# A nanobody against the Plus3 domain of an Arabidopsis zinc finger protein

A surface that interleaves charged and nonpolar side chains poses a double problem: a binder must cover the hydrocarbon while compensating any charge it takes out of water. The site studied here, on the Plus3 domain of Arabidopsis thaliana zinc finger CCCH domain-containing protein 19, was of this kind. All structures and outcomes below were predicted by a model, not measured.

Target sequence: AVDMHNINLIYLRRSLVEDLLEDSTAFEEKVASAFVRLRISGNQKQDLYRLVQVVGTSKAPEPYKVGKKTTDYVLEILNLDKTEVISIDIISNQDFTEDECKRLKQSIKCGLINRLTVGDIQEKAIALQEVRV

Starting nanobody: EVKLVESGGGLVQPGGSLRLSCAASGFTVSDYDMGWYRQTPGKQRDLVADITRTGIIFYGDSVKGRFTISRDNTKNTVYLQMNSLKPEDTAVYYCAALGGVSPGDGYWGQGTQVTVSS

Predicted starting complex, target first:
């Protein structure tokens, strides 16, 4: 079930996450179980990225700026074997790559990430269509 | 005090083998996604192989089946065994410790030259 098309249906660029902040009552519901593209360390000329699943949200100790908005929401993401807390501003606003998707597929195969059914993807994609314009 | 020191590069004929080593100090290799990247002049660094902190291994398409990455946690060292070398494998090979969520968390070695030529 993990391929470029299916993951793209539940992939959130930074700008869409920023738009979801406008409705704080639905924010966690909309971002949970979706994928974001996490910047991981790389060289000075080339960023490296990983597709990670959002598993929840929490609140930062102090508000911070992301784009034109101020928020205290932070994302809880599953980075391989660890749940990490990240601010929204560090996720990518660009498309993920085929290699990044292949790596996600391998992580699911090795049991680090829960399996995704076609049904899981469809349910999340429908929920996200309501906010895409 | 963080250091990554690559060794094992050199000149080799097509079809030959080399083993690269990456000795780490100042951090524990099993806490990072460790990898080998290569670069030819004028191009970006390309993934050769990496091993995540959880032990998942990935290879670039052009080296799959010919190269093997391994990690020896007791020696705090990562290896790249390169078999069936081809002229297109000629590049500077870099060891990297990656996987942090901040842009400044990565560490890179200075590189070792691998030249495959008759």
């Amino acid at each position: 079930a993990v391929d470029m098309h299916n993951i793209n249906l539940i992939y959130l660029r930074r700008s869409l996450v920023e738009d979801l902040l406008e409705d704080s009552t639905a924010f966690e519901e909309k971002v949970a179980s979706a994928f974001v593209r996490l910047r991981i360390s790389g060289n000075q000329k080339q960023d490296l990225y990983r597709l990670v699943q959002v598993v929840g949200t929490s609140k930062a100790p102090e508000p911070y700026k992301v784009g034109k908005k101020t928020t205290d929401y932070v994302l809880e993401i599953l980075n391989l074997d660890k749940t990490e807390v990240i601010s929204i501003d560090i996720i990518s606003n660009q498309d993920f790559t085929e290699d990044e998707c292949k790596r996600l597929k391998q992580s699911i195969k090795c049991g680090l990430i829960n399996r995704l059914t076609v049904g899981d993807i469809q349910e999340k994609a429908i929920a996200l269509q309501e906010v895409r314009v | 005090e963080v250091k990554l020191v690559e060794s094992g590069g050199g000149l080799v004929q097509p079809g030959g083998s080399l083993r690269l080593s990456c000795a780490a100090s100042g951090f524990t290799v099993s806490d990072y996604d460790m990898g080998w990247y290569r670069q030819t002049p004028g191009k970006q660094r390309d993934l050769v192989a990496d091993i995540t902190r959880t032990g998942i291994i990935f290879y670039g398409d052009s080296v799959k089946g010919r190269f093997t990455i391994s990690r020896d946690n007791t020696k705090n060292t990562v290896y790249l065994q390169m078999n069936s070398l081809k002229p297109e494998d000629t590049a500077v090979y870099y060891c990297a410790a990656l996987g942090g969520v901040s842009p400044g968390d990565g560490y890179w070695g200075q590189g070792t030259q691998v030249t495959v030529s008759s």

Residues are numbered sequentially along each chain, not by an antibody scheme. Each candidate was made from, and compared with, the best design so far, called the template.

## 1. D33E

Binder D33, in CDR1, formed a salt bridge with target R50. Variant D33E was predicted to enhance affinity and became the template.

In a shifted pose, glutamate kept the bridge and also lay against target L80, probably through its extra methylene. Binder T54 and G99 gained backbone hydrogen bonds to target D81 and K82, respectively, while binder L98 left target S41.

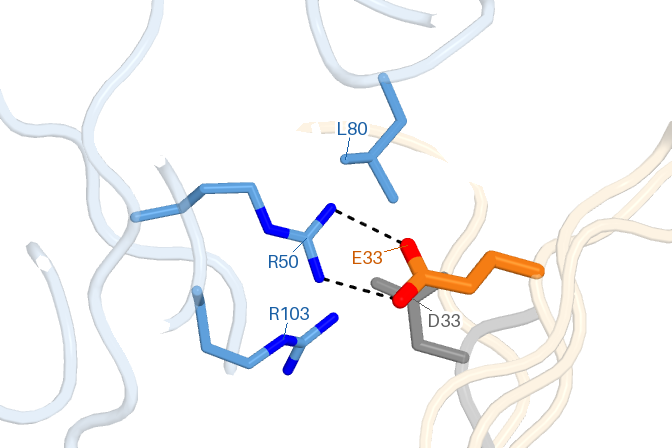
D33E, with the old side chain gray, the new one orange, and target R50, L80 and R103 blue. Throughout, dashed lines are the polar contacts of just the one model drawn; the text follows the consensus of the predictions, so the two can differ.

## 2. R53N/V101E

Binder R53, in CDR2, made a salt bridge and a backbone hydrogen bond with target D81 and leaned on K82. Binder V101, in CDR3, touched target L38 and made a backbone hydrogen bond to E84. With R53N/V101E, the nanobody was expected to bind far more poorly than the template.

No reliable pose emerged. Placing a carboxylate near target E84 may have been costly, but the substitutions were not separated.

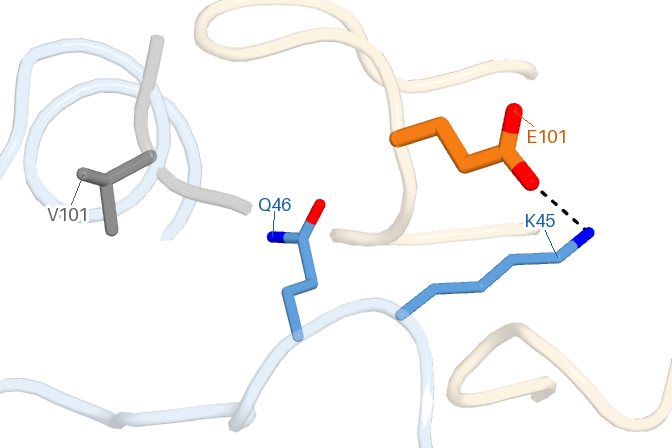
V101E with target K45 and Q46, the old binder laid onto the new pose.

## 3. D50Y

Binder D50, in CDR2, only grazed target L80 and R103. After D50Y, the modelled interface was far less stable.

Tyrosine met target L80 and L112 and hydrogen-bonded to S107, but the pose moved, and binder Y37 and R45 lost their packing against target L48 and Q46. The ring probably found room at the expense of these framework contacts.

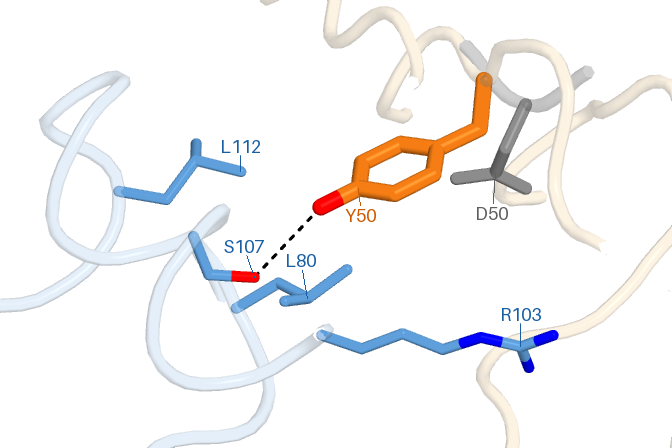
D50Y with target L80, R103, S107 and L112.

## 4. I56M/G104H

Binder I56, in CDR2, rested on target C110 and L112, while G104, in CDR3, brushed target N43. Variant I56M/G104H was predicted to lower affinity.

In an altered pose, methionine retained only L112, and histidine lay against target R39 and hydrogen-bonded to its backbone. Losing C110 may have mattered, although either substitution could have been responsible.

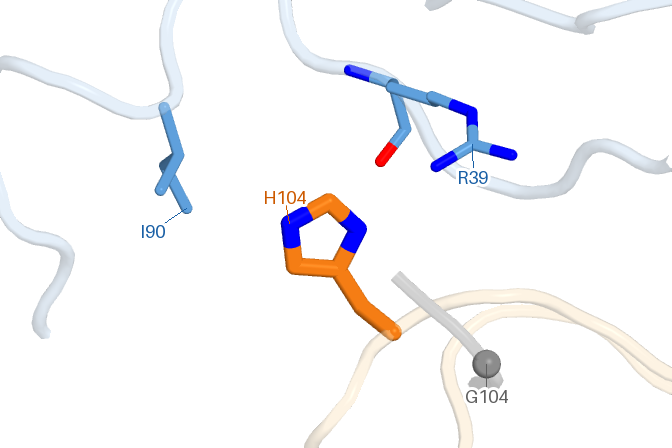
G104H with target R39 and I90, the old binder laid onto the new pose.

## 5. R53H/F58D

Binder R53 engaged target D81 and K82, and F58, also in CDR2, covered target Q106, S107, C110 and L112. R53H/F58D gave a far poorer predicted binder than the template.

The complex could not be placed with confidence. Trading an aromatic ring for a carboxylate on a partly nonpolar patch was a plausible cause, though the histidine may have contributed.

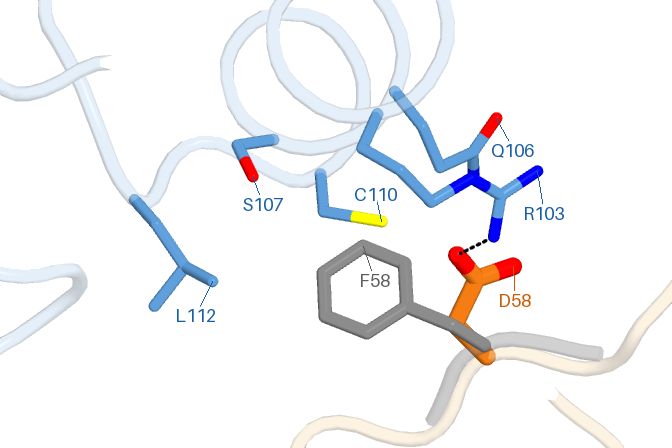
F58D with target R103, Q106, S107, C110 and L112.

## 6. V101K

Binder V101 sat against target L38, with a backbone hydrogen bond to E84. The interface after V101K was computed to be less stable.

Lysine made only glancing contact with target K82, and in the shifted pose binder P103 took over L38. A flexible, charged chain seemed a poor replacement for compact hydrocarbon.

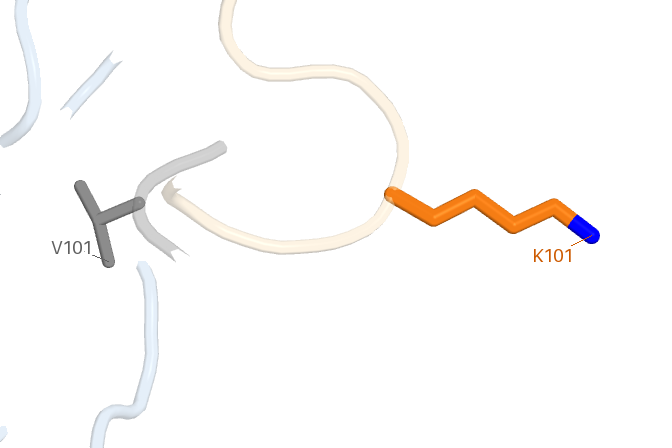
V101K, the old binder laid onto the new pose, with no target residue near enough to draw.

## 7. V101Y

V101Y replaced the same valine, beside target L38 and E84, with an aromatic residue. The variant was predicted to reduce affinity.

Tyrosine reached target L38, N79, E84, I86 and I90, hydrogen-bonding to N79 and E84. However, binder E33 lost its packing on target L80, R53 its packing on K82, and T54 its backbone bond to D81. Accommodating the ring apparently cost more than it returned.

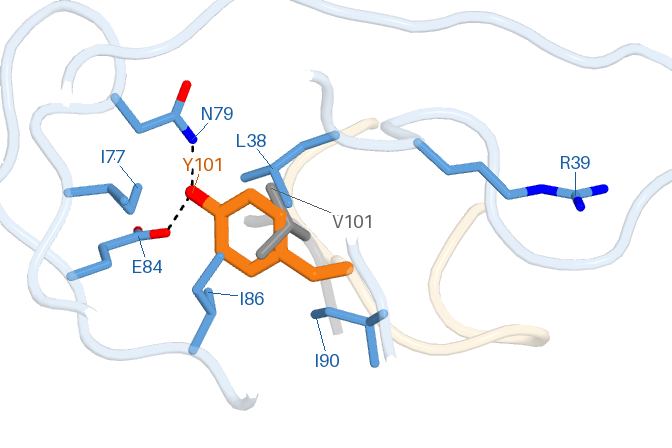
V101Y with target L38, R39, I77, N79, E84, I86 and I90.

## 8. R53I

Binder R53 paired its charge with target D81 and lay along K82. With R53I, the nanobody was expected to bind slightly less well than the template.

Isoleucine gave up the salt bridge but preserved the backbone hydrogen bond to D81 and the packing on K82. The small penalty suggested that the charge was helpful but dispensable.

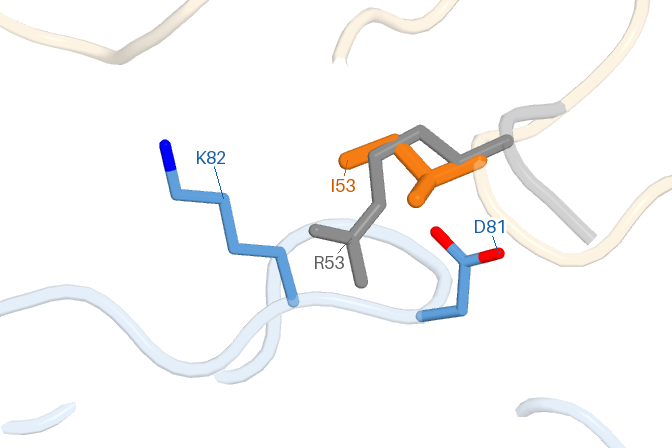
R53I with target D81 and K82.

## 9. G99Y

Binder G99, in CDR3, made a backbone hydrogen bond to target K82. G99Y left the modelled interface less stable.

That bond disappeared, tyrosine scarcely reached K82, and binder V101 lost target L38, despite new CDR3 contacts with target R39 and I86. Glycine probably allowed a close backbone approach that the ring prevented.

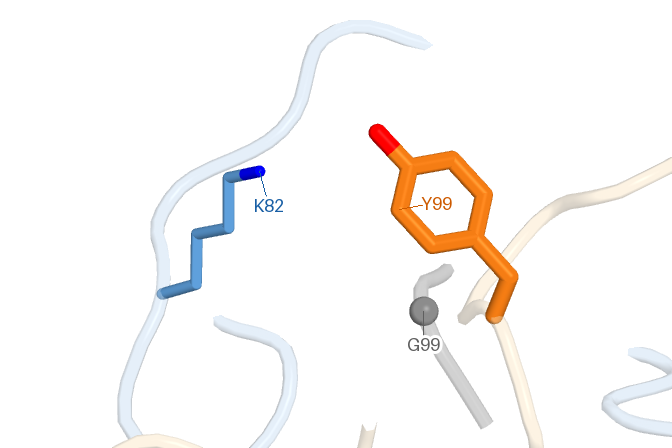
G99Y with target K82.

## 10. T52I/L98I

Binder T52, in CDR2, touched target L80 and D81 and hydrogen-bonded to the latter; L98, in CDR3, rested on target I40. T52I/L98I gave a better predicted binder, and both substitutions entered the template.

I52 packed against target D81 and L112 without the hydrogen bond, while I98 stayed on I40. Nonpolar contact with L112 may have repaid the lost bond, but neither substitution was tested alone.

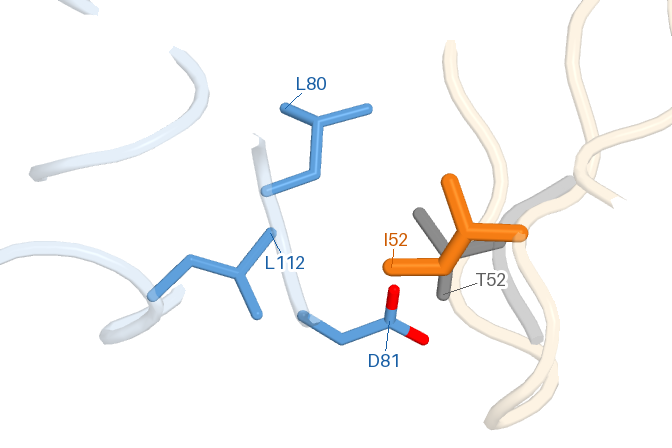
T52I with target L80, D81 and L112.

## 11. E33D

In the new template, binder E33 formed salt bridges with target R50 and R103. After the reversion E33D, the interface was computed to be less stable.

Aspartate lost these bridges and sat near the like charge of target D81. As in the first candidate, the longer acid appeared better placed.

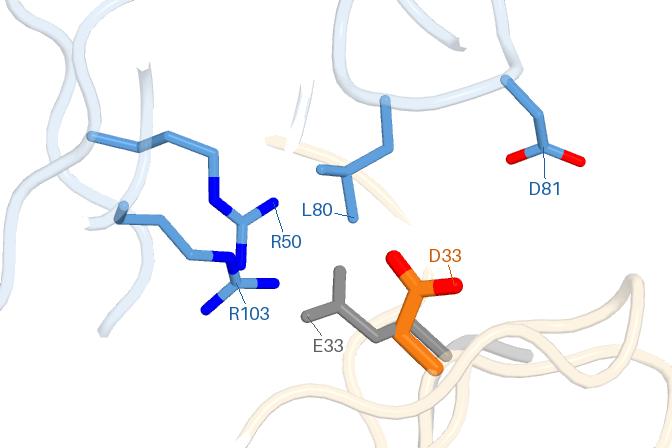
E33D with target R50, L80, D81 and R103.

## 12. E33D/D50W

Binder E33 paired with target R50 and R103, and binder D50 now also bridged to R103. Variant E33D/D50W was predicted to lower affinity sharply.

There was no dependable pose to inspect. Because E33D alone had been less damaging, tryptophan probably added to the penalty, consistent with the earlier tyrosine at this position.

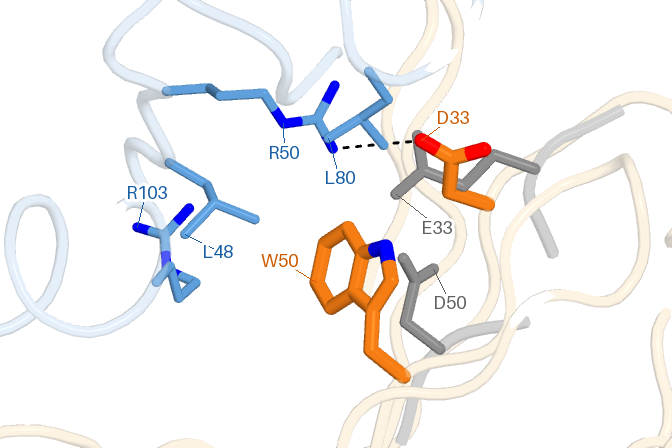
E33D/D50W with target L48, R50, L80 and R103.

## 13. D31S

Binder D31, in CDR1, had no persistent contact with the target. With D31S, predicted binding was on par with the template, which was retained unchanged.

Serine likewise found no lasting partner. Contacts appeared elsewhere, including a salt bridge between binder D105 and target R39, without evident net benefit.

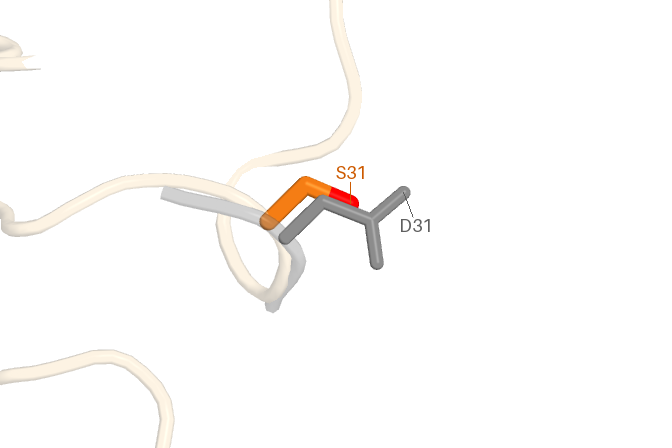
D31S, with no target residue near enough to draw.

## 14. I52F

Binder I52 lay against target D81 and L112. The modelled interface after I52F was far less stable.

Phenylalanine touched target L80 and L112, but binder D50 lost its bridge to target R103, and binder T54 lost its packing and backbone bond with D81. The ring was probably too bulky for these neighbouring interactions to survive.

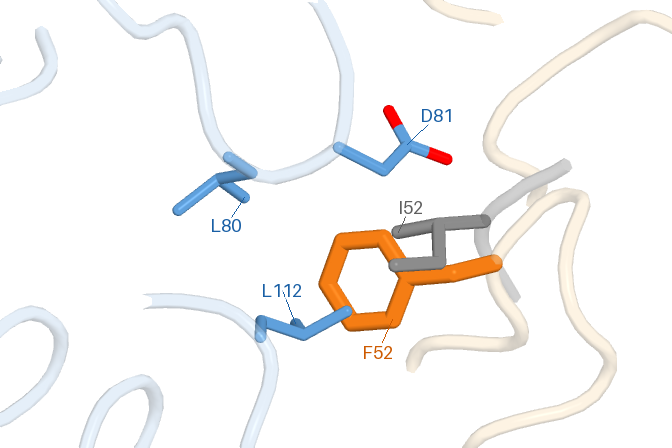
I52F with target L80, D81 and L112.

## 15. G106V

Binder G106, in CDR3, made only faint contact with target G42. Variant G106V was predicted to enhance affinity and was carried forward.

Valine settled against target S41 and G42, and binder P103 also reached G42. A small branched side chain seemed to fill spare room beside this loop without displacing existing contacts.

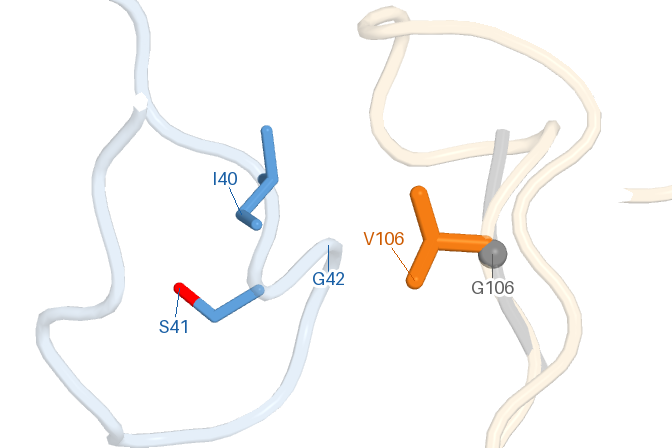
G106V with target I40, S41 and G42.

## The final design and what the site favored

The best design overall was D33E/T52I/L98I/G106V, predicted with a confident interface to bind far better than the starting nanobody.

Final sequence: EVKLVESGGGLVQPGGSLRLSCAASGFTVSDYEMGWYRQTPGKQRDLVADIIRTGIIFYGDSVKGRFTISRDNTKNTVYLQMNSLKPEDTAVYYCAAIGGVSPGDVYWGQGTQVTVSS

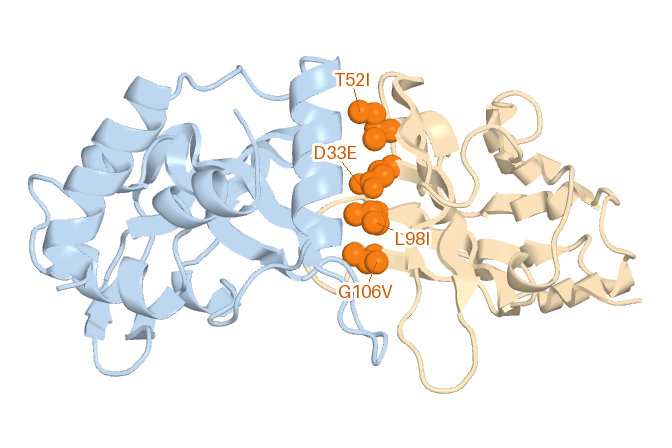
The final complex, target pale blue and binder pale orange, with side chains that differ from the start as orange spheres.

The predictions favored acids facing target R50 and R103: glutamate, with its longer reach, at binder position 33 and aspartate at 50. Backbone hydrogen bonds tied binder R53, T54, G99 and V101 to target D81, K82 and E84. Glycine was preferred to tyrosine at 99, whereas arginine at 53 had only a slight advantage over isoleucine.

Around this polar centre, the favored design placed branched hydrocarbon: I52 and I56, together with aromatic F58, around target L112; I98 on target I40; V101 on target L38; and V106 on target S41 and G42. Binder framework residues Y37, R45 and W108, never varied, covered target L48.

The predictions disfavored aromatic rings at binder positions 50, 52, 99 and 101, and lysine at 101. Acids at 58 and 101 were suspect, though tested only alongside other substitutions. Modest additions that preserved the polar network generally fared better than large side chains that gained contacts while breaking those of their neighbours.